# Minibinder designs against a Halomonas AAA domain-containing protein

The binder covered a surface of this Halomonas AAA domain-containing protein where beta strands and loops meet the C-terminal helix, mixing nonpolar patches with polar and charged side chains. The structures and outcomes described here were all computed, and no affinity was measured.

Target sequence: MSVVIVYGEQGSGKSPLTESLTRLYRLANVVDEWDGKSPSVTDMGNLPGGCLVLTNAEVAVCQEHSTIYLHVEQAKALVAKVRSAA

Starting binder, 78 residues: SPTPDELTDRFVAVLRRRGVDEVVAVLAEEDSPERAAIAHQISLYRQAAAELGGEASDDEIEQFLRYQIRFFLRVENA

The two are predicted to dock like this:
């Protein structure tokens, strides 16, 4: 998967998850504070090594099948499982 | 037409009575790109959890439905 978008309100705890999520999904790039518009999901999907995207913006849904959308609480739940597996 | 909250309650009821595979099937059968996207997102989440040696619990899937329906389906009624 080349793009993982984590959405949630400002201050909901997205940024501390960055290292765990990039490791889990093997993502080379991070776009923090994405405004929902630029770069486009397609542009981010073209980045070598994929992209973790953090946003508190209202996001238009991209129809690309490889994009993963996680609410910050789902992202926290996955990170918690990584810690248990370690 | 149903509100996002009414849709959430409907799909949570399917989850509780029939399980996650049925929720995914029902969402994917609709002629709605947004509902098909939610089904796909549930499947991706379950795969990630399984790769970590666990399964996504029914409580996690219920929470996922509540967030994803609000995220994807508020546009469906625009």
């Amino acid at each position: 998967m080349s793009v993982v978008i984590v959405y949630g309100e400002q201050g909901s705890g997205k940024s501390p998850l960055t290292e765990s999520l990039t490791r889990l999904y093997r993502l080379a790039n991070v776009v923090d504070e994405w405004d929902g518009k630029s770069p486009s999901v397609t542009d981010m999907g073209n980045l070598p090594g994929g992209c973790l995207v953090l946003t508190n913006a209202e996001v238009a849904v991209c129809q690309e099948h490889s994009t993963i959308y996680l609410h910050v609480e789902q992202a926290k739940a996955l990170v918690a499982k990584v810690r248990s597996a370690a | 037409s149903p509100t996002p909250d009414e849709l959430t309650d409907r799909f949570v009821a399917v989850l509780r009575r029939r399980g996650v595979d049925e929720v995914v099937a029902v969402l994917a059968e609709e002629d709605s790109p947004e509902r098909a996207a939610i089904a796909h997102q549930i499947s991706l989440y379950r795969q990630a959890a399984a790769e970590l040696g666990g399964e996504a619990s029914d409580d996690e899937i219920e929470q996922f439905l509540r967030y994803q329906i609000r995220f994807f389906l508020r546009v469906e009624n625009a």

The binder faced the target mainly with its third and fourth helices. Each design introduced mutations into the current lead, the best binder up to that point.

## Arg74 to His

Binder Arg74, in the fourth helix, formed a salt bridge with target Glu58. After mutation to His, the predicted affinity was about the same, and the starting binder remained the lead. Histidine packed against Glu58 and hydrogen-bonded to it, suggesting that the salt bridge was replaceable.

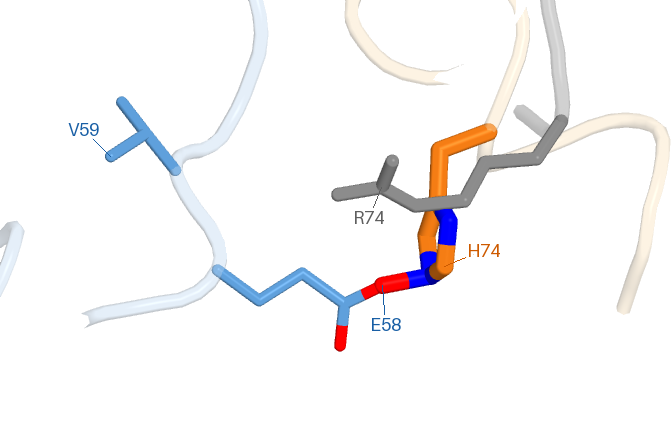
Arg74 to His near target Glu58 and Val59, with the old side chain gray, the new one orange and target residues blue. Dashes in these pictures mark polar contacts in a single prediction; only those that persist from model to model count as bonds in the text.

## Phe64 to Ala

Binder Phe64, also in the fourth helix, rested against target Gln74. In simulations of the complex, the Ala variant was predicted to bind more favorably and became the current lead. Alanine only grazed Gln74, while binder Glu51 gained a salt bridge to target Arg26 and some packing elsewhere shifted. Removing the ring may have let the helices settle better.

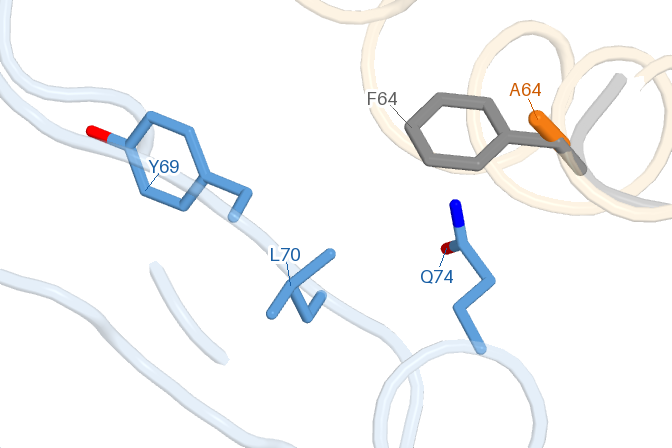
Phe64 to Ala beside target Tyr69, Leu70 and Gln74.

## Leu52 to Ala

Binder Leu52, in the third helix, packed against target Leu24, Lys81 and Val82. The Ala variant was predicted to perform better than the current lead and replaced it. Alanine retained the Leu24 contact, and binder Tyr45 gained a hydrogen bond to the backbone of target Gln74. Leucine had probably been too bulky despite touching more of the target.

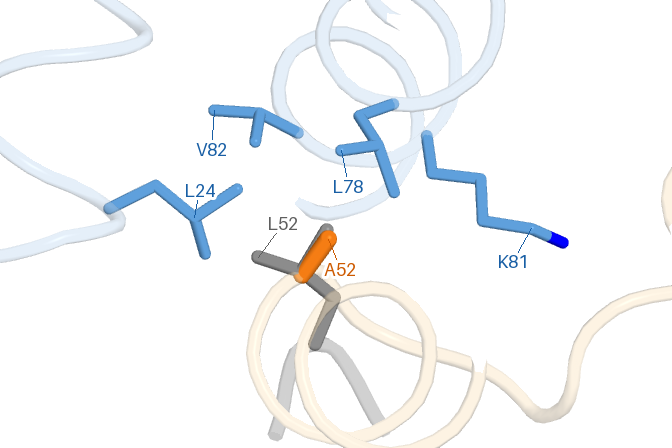
Leu52 to Ala among target Leu24, Leu78, Lys81 and Val82.

## Ala48 to Phe

Binder Ala48 lay against target Tyr25 and Leu78. After mutation to Phe, the predicted affinity was lower, and the change was dropped. The ring also reached target Val4 and Ile68, but binder Tyr45 lost its hold on target Gln74, and binder Glu51 lost its salt bridge. The added bulk likely displaced the third helix.

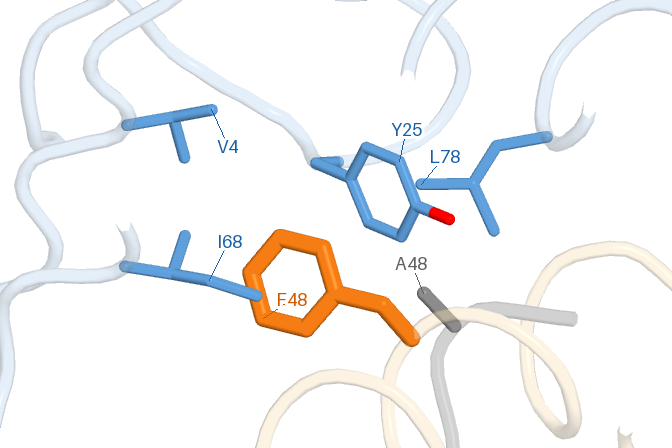
Ala48 to Phe among target Val4, Tyr25, Ile68 and Leu78.

## Arg74 to Lys

In the current lead, binder Arg74 hydrogen-bonded to the backbone of target Val59. The Lys variant was computed to bind about as favorably and was not kept. Lysine made no lasting contact, again suggesting that this position contributed little.

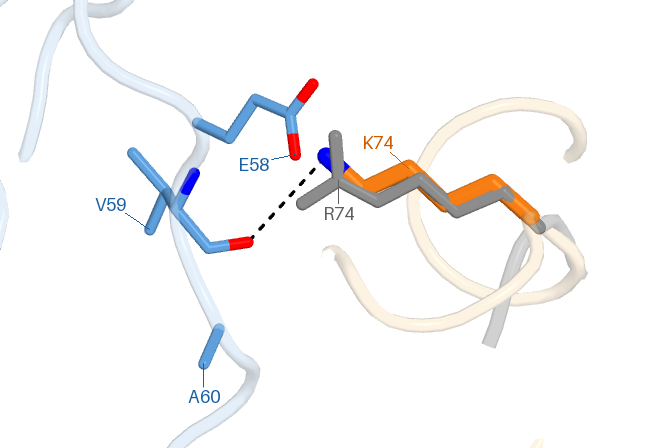
Arg74 to Lys near target Glu58, Val59 and Ala60.

## Tyr67 to Phe

Binder Tyr67 packed against target His71, Glu73 and Gln74. The Phe variant was predicted to perform on par with the current lead, which stayed in place. Phenylalanine preserved these contacts, so the hydroxyl appeared dispensable.

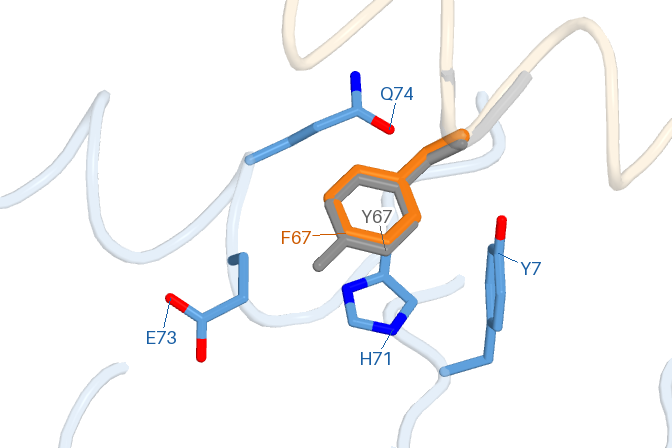
Tyr67 to Phe beside target Tyr7, His71, Glu73 and Gln74.

## Ala37 to Gln, Ala49 to Leu, Glu55 to Pro and Gln63 to Leu

Binder Ala37 had no steady partner, Ala49 packed against target Lys81, the backbone of Glu55 hydrogen-bonded to that lysine, and Gln63 touched target Glu73. After these mutations, the predicted affinity was higher, and all four were carried into the new lead.

Binder Leu49 packed against both Leu78 and Lys81 of the target. Pro55 kept the backbone hydrogen bond to Lys81, and neighboring Gly54 added its own. Gln37 and Leu63 only brushed the target. Fuller nonpolar packing and a stiffer loop may have helped, but no mutation could be credited individually.

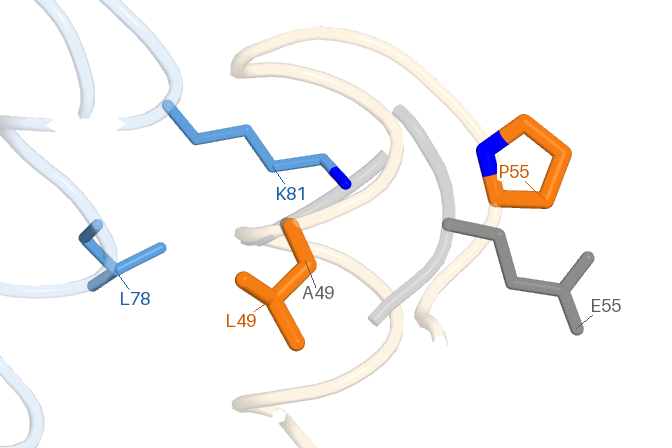
Ala49 to Leu and Glu55 to Pro beside target Leu78 and Lys81.

## Glu51 to Arg

Binder Glu51 packed against target Leu24 and formed a salt bridge with target Arg26. In simulations, the Arg variant was predicted to bind about as favorably as the current lead and was set aside. Arginine kept the packing and hydrogen-bonded to the Leu24 backbone, perhaps offsetting the like charge it brought near Arg26.

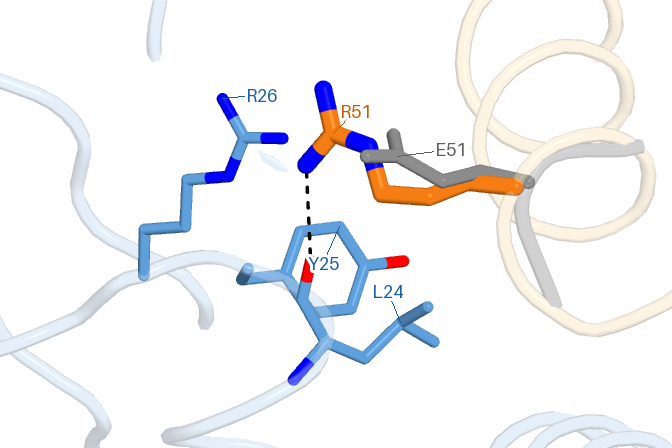
Glu51 to Arg near target Leu24, Tyr25 and Arg26.

## Tyr45 to Phe

Binder Tyr45 packed against target Leu70, Gln74 and Leu78 and hydrogen-bonded to the Gln74 backbone. The Phe variant was predicted to perform on par with the current lead and was not adopted. The hydrogen bond disappeared while the packing remained, suggesting that the ring mattered more than the hydroxyl.

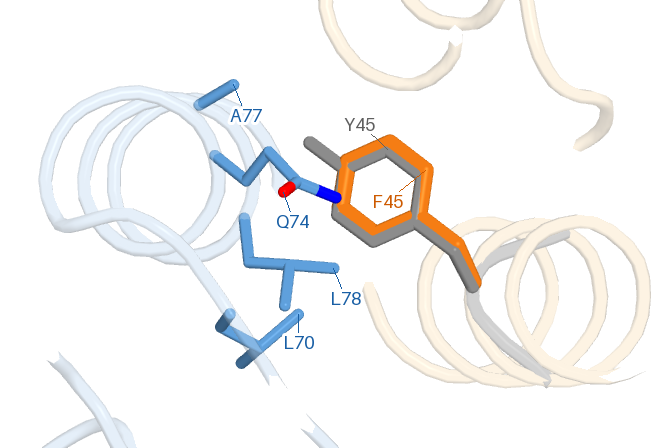
Tyr45 to Phe against target Leu70, Gln74, Ala77 and Leu78.

## Ala50 to Glu

Binder Ala50 had no steady contact with the target. After mutation to Glu, the predicted affinity was essentially unchanged, and the lead stood. Glutamate found no partner either, which probably explained the tolerance.

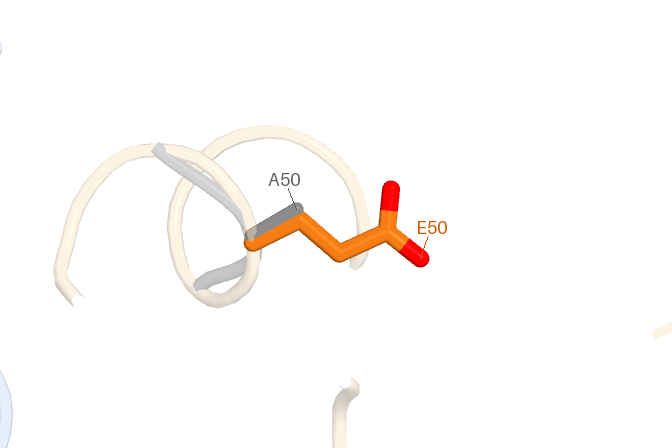
Ala50 to Glu, with no target residue close enough to draw.

## Gln37 to Met, Ala52 to Leu, Pro55 to Asp and Phe71 to Ile

Binder Gln37 grazed target Val61, Cys62 and Tyr69, while Ala52 packed against target Leu24 and Lys81. The backbone of binder Pro55 hydrogen-bonded to Lys81, and binder Phe71 covered target Tyr7, Val59, Val61 and Tyr69. The combined variant was predicted to bind less favorably than the current lead and was discarded.

Met37 reached target Gln63 and His65, and Leu52 regained target Val82. However, Ile71 lost target Tyr69, and the binder loop lost its hydrogen bonds to Lys81. Renewed crowding at position 52 would fit the earlier result, though any of the mutations could have contributed.

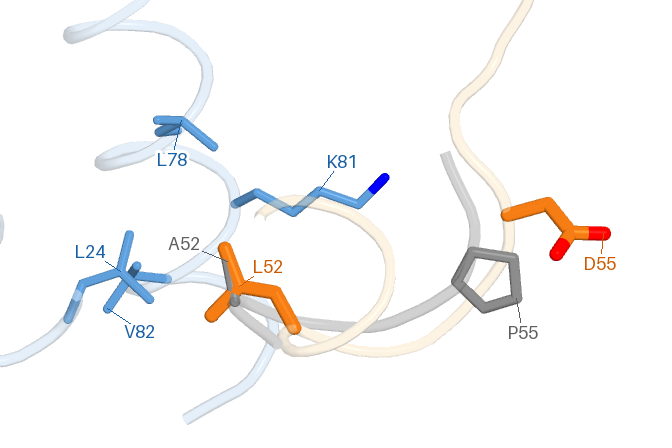
Ala52 to Leu and Pro55 to Asp near target Leu24, Leu78, Lys81 and Val82.

## Val75 to Ala

Binder Val75, late in the fourth helix, made no steady target contact. The Ala variant was expected to perform on par with the current lead and was not retained. Alanine only skimmed target Val61, consistent with a peripheral position.

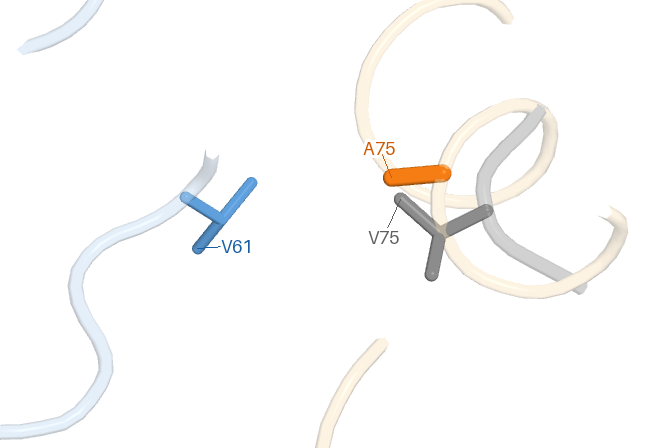
Val75 to Ala near target Val61.

## Gln41 to Arg, Gln68 to Phe, Phe71 to His and Phe72 to Tyr

Binder Gln41 hydrogen-bonded to the backbone of target Thr67 and Tyr69, and binder Gln68 to the Tyr69 backbone and to target Gln74. Binder Phe71 and Phe72 shared target Val61 and Tyr69, with Phe71 also covering Tyr7 and Val59. After these mutations, the predicted affinity was far lower, and the design was rejected.

No reliable bound arrangement emerged, so new contacts could not be assigned. Glutamine amides suit exposed backbone groups because they both donate and accept hydrogen bonds. Replacing them while making the aromatic pair more polar plausibly undid this region, but the effects could not be separated.

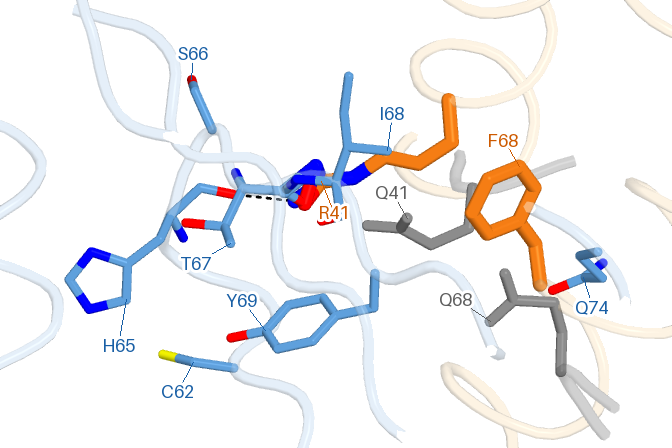
Gln41 to Arg and Gln68 to Phe near target His65, Thr67, Ile68, Tyr69 and Gln74.

## Pro4 to Ile

Binder Pro4, in the first helix, had no steady target contact. In simulations, the Ile variant was predicted to bind about as favorably as the current lead, which was kept. Isoleucine likewise stayed clear of the target, so it probably had little to influence.

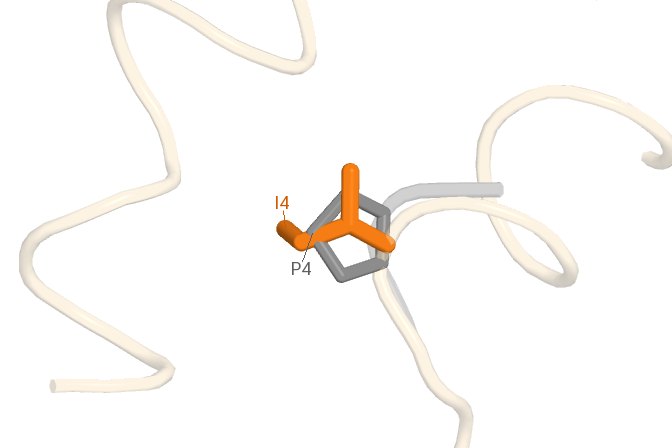
Pro4 to Ile, with no target residue within drawing range.

## Leu49 to Lys

Binder Leu49 packed against target Leu78 and Lys81. The Lys variant was predicted to perform far worse than the current lead and was dropped. It still touched Leu78 and hydrogen-bonded to the backbone of target Ala77, but placed a positive charge beside Lys81. Binder Ala52, Gly54 and Pro55 all lost contact with that lysine, pointing to repulsion as the likely cause.

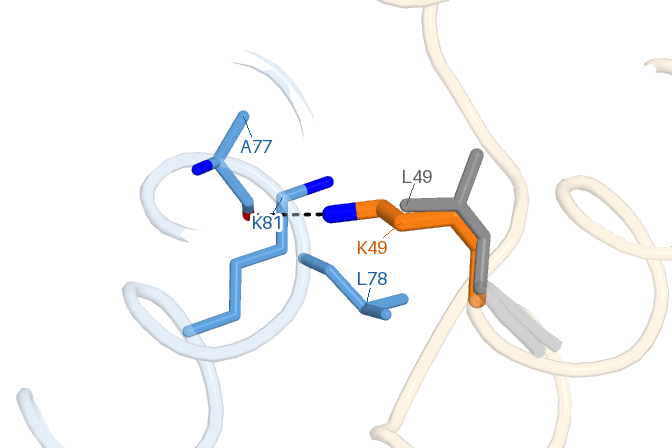
Leu49 to Lys beside target Ala77, Leu78 and Lys81.

## Ala48 to Thr, Glu51 to Asp, Tyr67 to Trp and Arg74 to Lys

Binder Ala48 touched target Tyr25 and Leu78, and Glu51 engaged target Leu24 and Arg26. Binder Tyr67 lay on target His71, Glu73 and Gln74, while Arg74 grazed target Glu58. After these mutations, the predicted affinity was about the same, and none was kept.

Thr48 added target Leu24, Trp67 lost Glu73, and neither Asp51 nor Lys74 held a steady contact. Position 48 apparently had room for modest growth, and the Arg26 salt bridge again seemed optional, although opposing effects could have canceled.

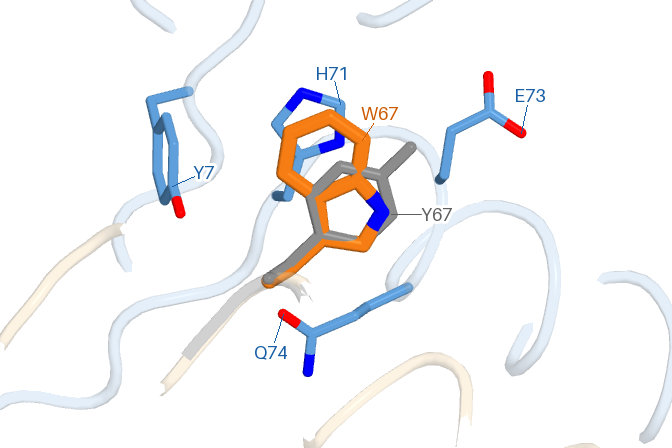
Tyr67 to Trp, from the combined design, beside target Tyr7, His71, Glu73 and Gln74.

## Ala52 to Asp

Binder Ala52 sat against target Leu24 and Lys81. In simulations, the Asp variant was predicted to bind far less favorably than the current lead and was discarded. Aspartate made only glancing contact with target Leu24, Val82 and Ala85, and neighboring binder residues lost contacts with target Arg26, Leu78 and Lys81. A carboxylate in this nonpolar patch probably gave up water without gaining a partner.

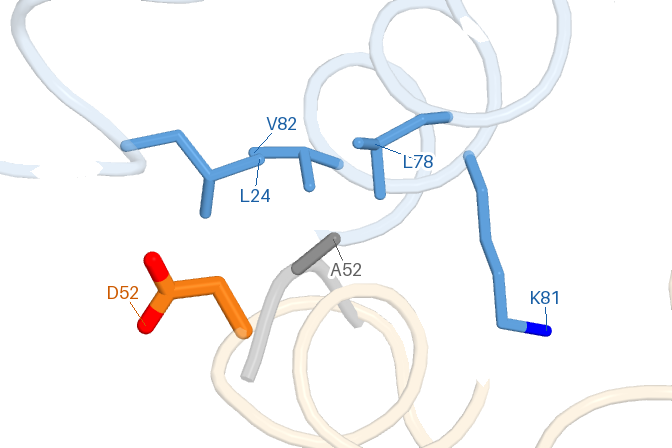
Ala52 to Asp among target Leu24, Leu78, Lys81 and Val82.

## Tyr67 to Trp

Binder Tyr67, lying on target His71, Glu73 and Gln74, was next mutated to Trp alone. The variant was predicted to perform on par with the current lead and did not replace it. Tryptophan kept the same partners, suggesting a site open enough for aromatic rings of different sizes.

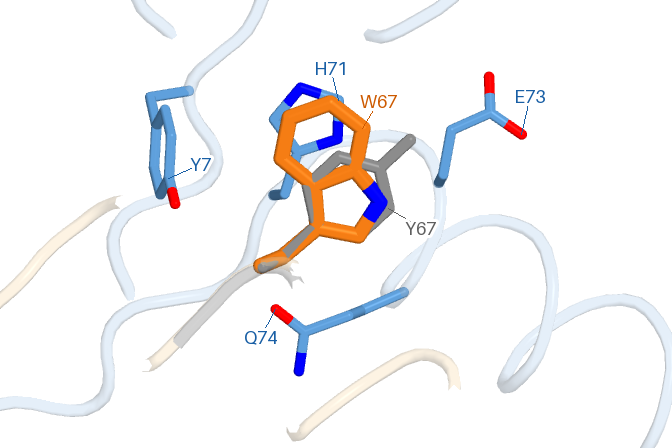
Tyr67 to Trp alone, beside target Tyr7, His71, Glu73 and Gln74.

## Phe72 to Ile

Binder Phe72 packed against target Val61 and Tyr69. After mutation to Ile, the predicted affinity was about the same, and the lead was unchanged. Isoleucine lost Tyr69 but kept Val61, which binder Gln37 now also contacted. A nonaromatic hydrophobic side chain therefore seemed sufficient.

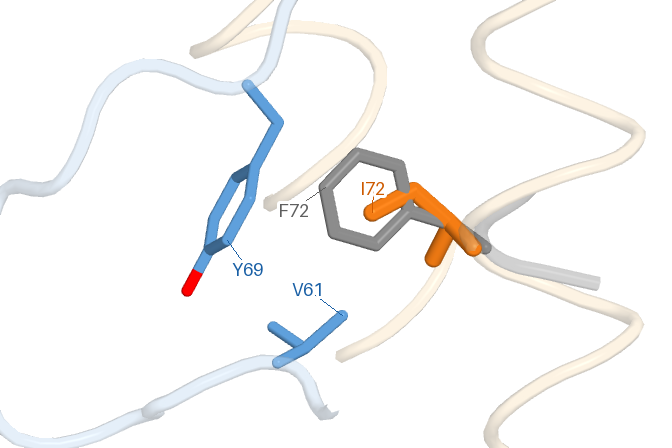
Phe72 to Ile beside target Val61 and Tyr69.

## The final design

The best design carried Phe64 to Ala, Leu52 to Ala, and the joint set of Ala37 to Gln, Ala49 to Leu, Glu55 to Pro and Gln63 to Leu. It was predicted to bind far better than the starting binder, with a confidently modelled interface.

Final sequence: SPTPDELTDRFVAVLRRRGVDEVVAVLAEEDSPERAQIAHQISLYRQALAEAGGPASDDEIELALRYQIRFFLRVENA

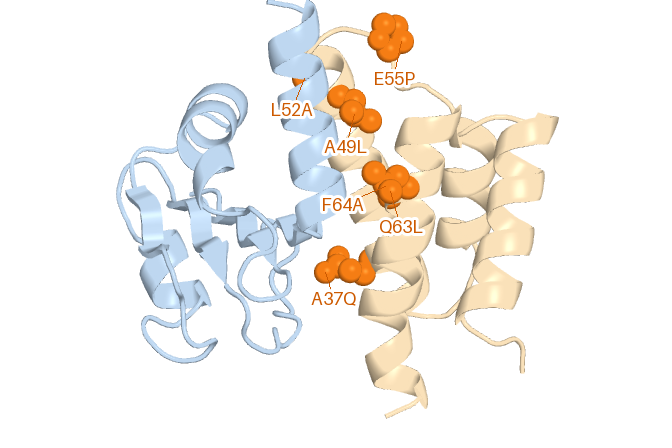
The final complex, with the target pale blue, the binder pale orange and side chains that differ from the start as orange spheres.

## What the predictions favored

Against the target's helical patch of Leu24, Tyr25, Leu78 and Lys81, the predictions favored close nonpolar packing: an aromatic ring at binder position 45, a small residue at 48, leucine at 49 and alanine at 52. Target Lys81 was also held by the binder's loop backbone and a salt bridge from binder Glu60. Near target Gln74, alanine was preferred to phenylalanine at binder position 64, while Tyr, Phe and Trp all served at 67.

Along the target's strand, the predictions supported keeping binder Gln41 and Gln68 for backbone hydrogen bonds, with Phe71 and a hydrophobic residue at 72 covering target Val61 and Tyr69. That support came largely from combined mutations. Binder positions 4, 50, 51, 74 and 75 tolerated the substitutions tried. The predictions argued against bulk at binder positions 48, 52 and 64, and most strongly against a positive charge at 49, a negative charge at 52, or replacing the glutamine and phenylalanine pairs together.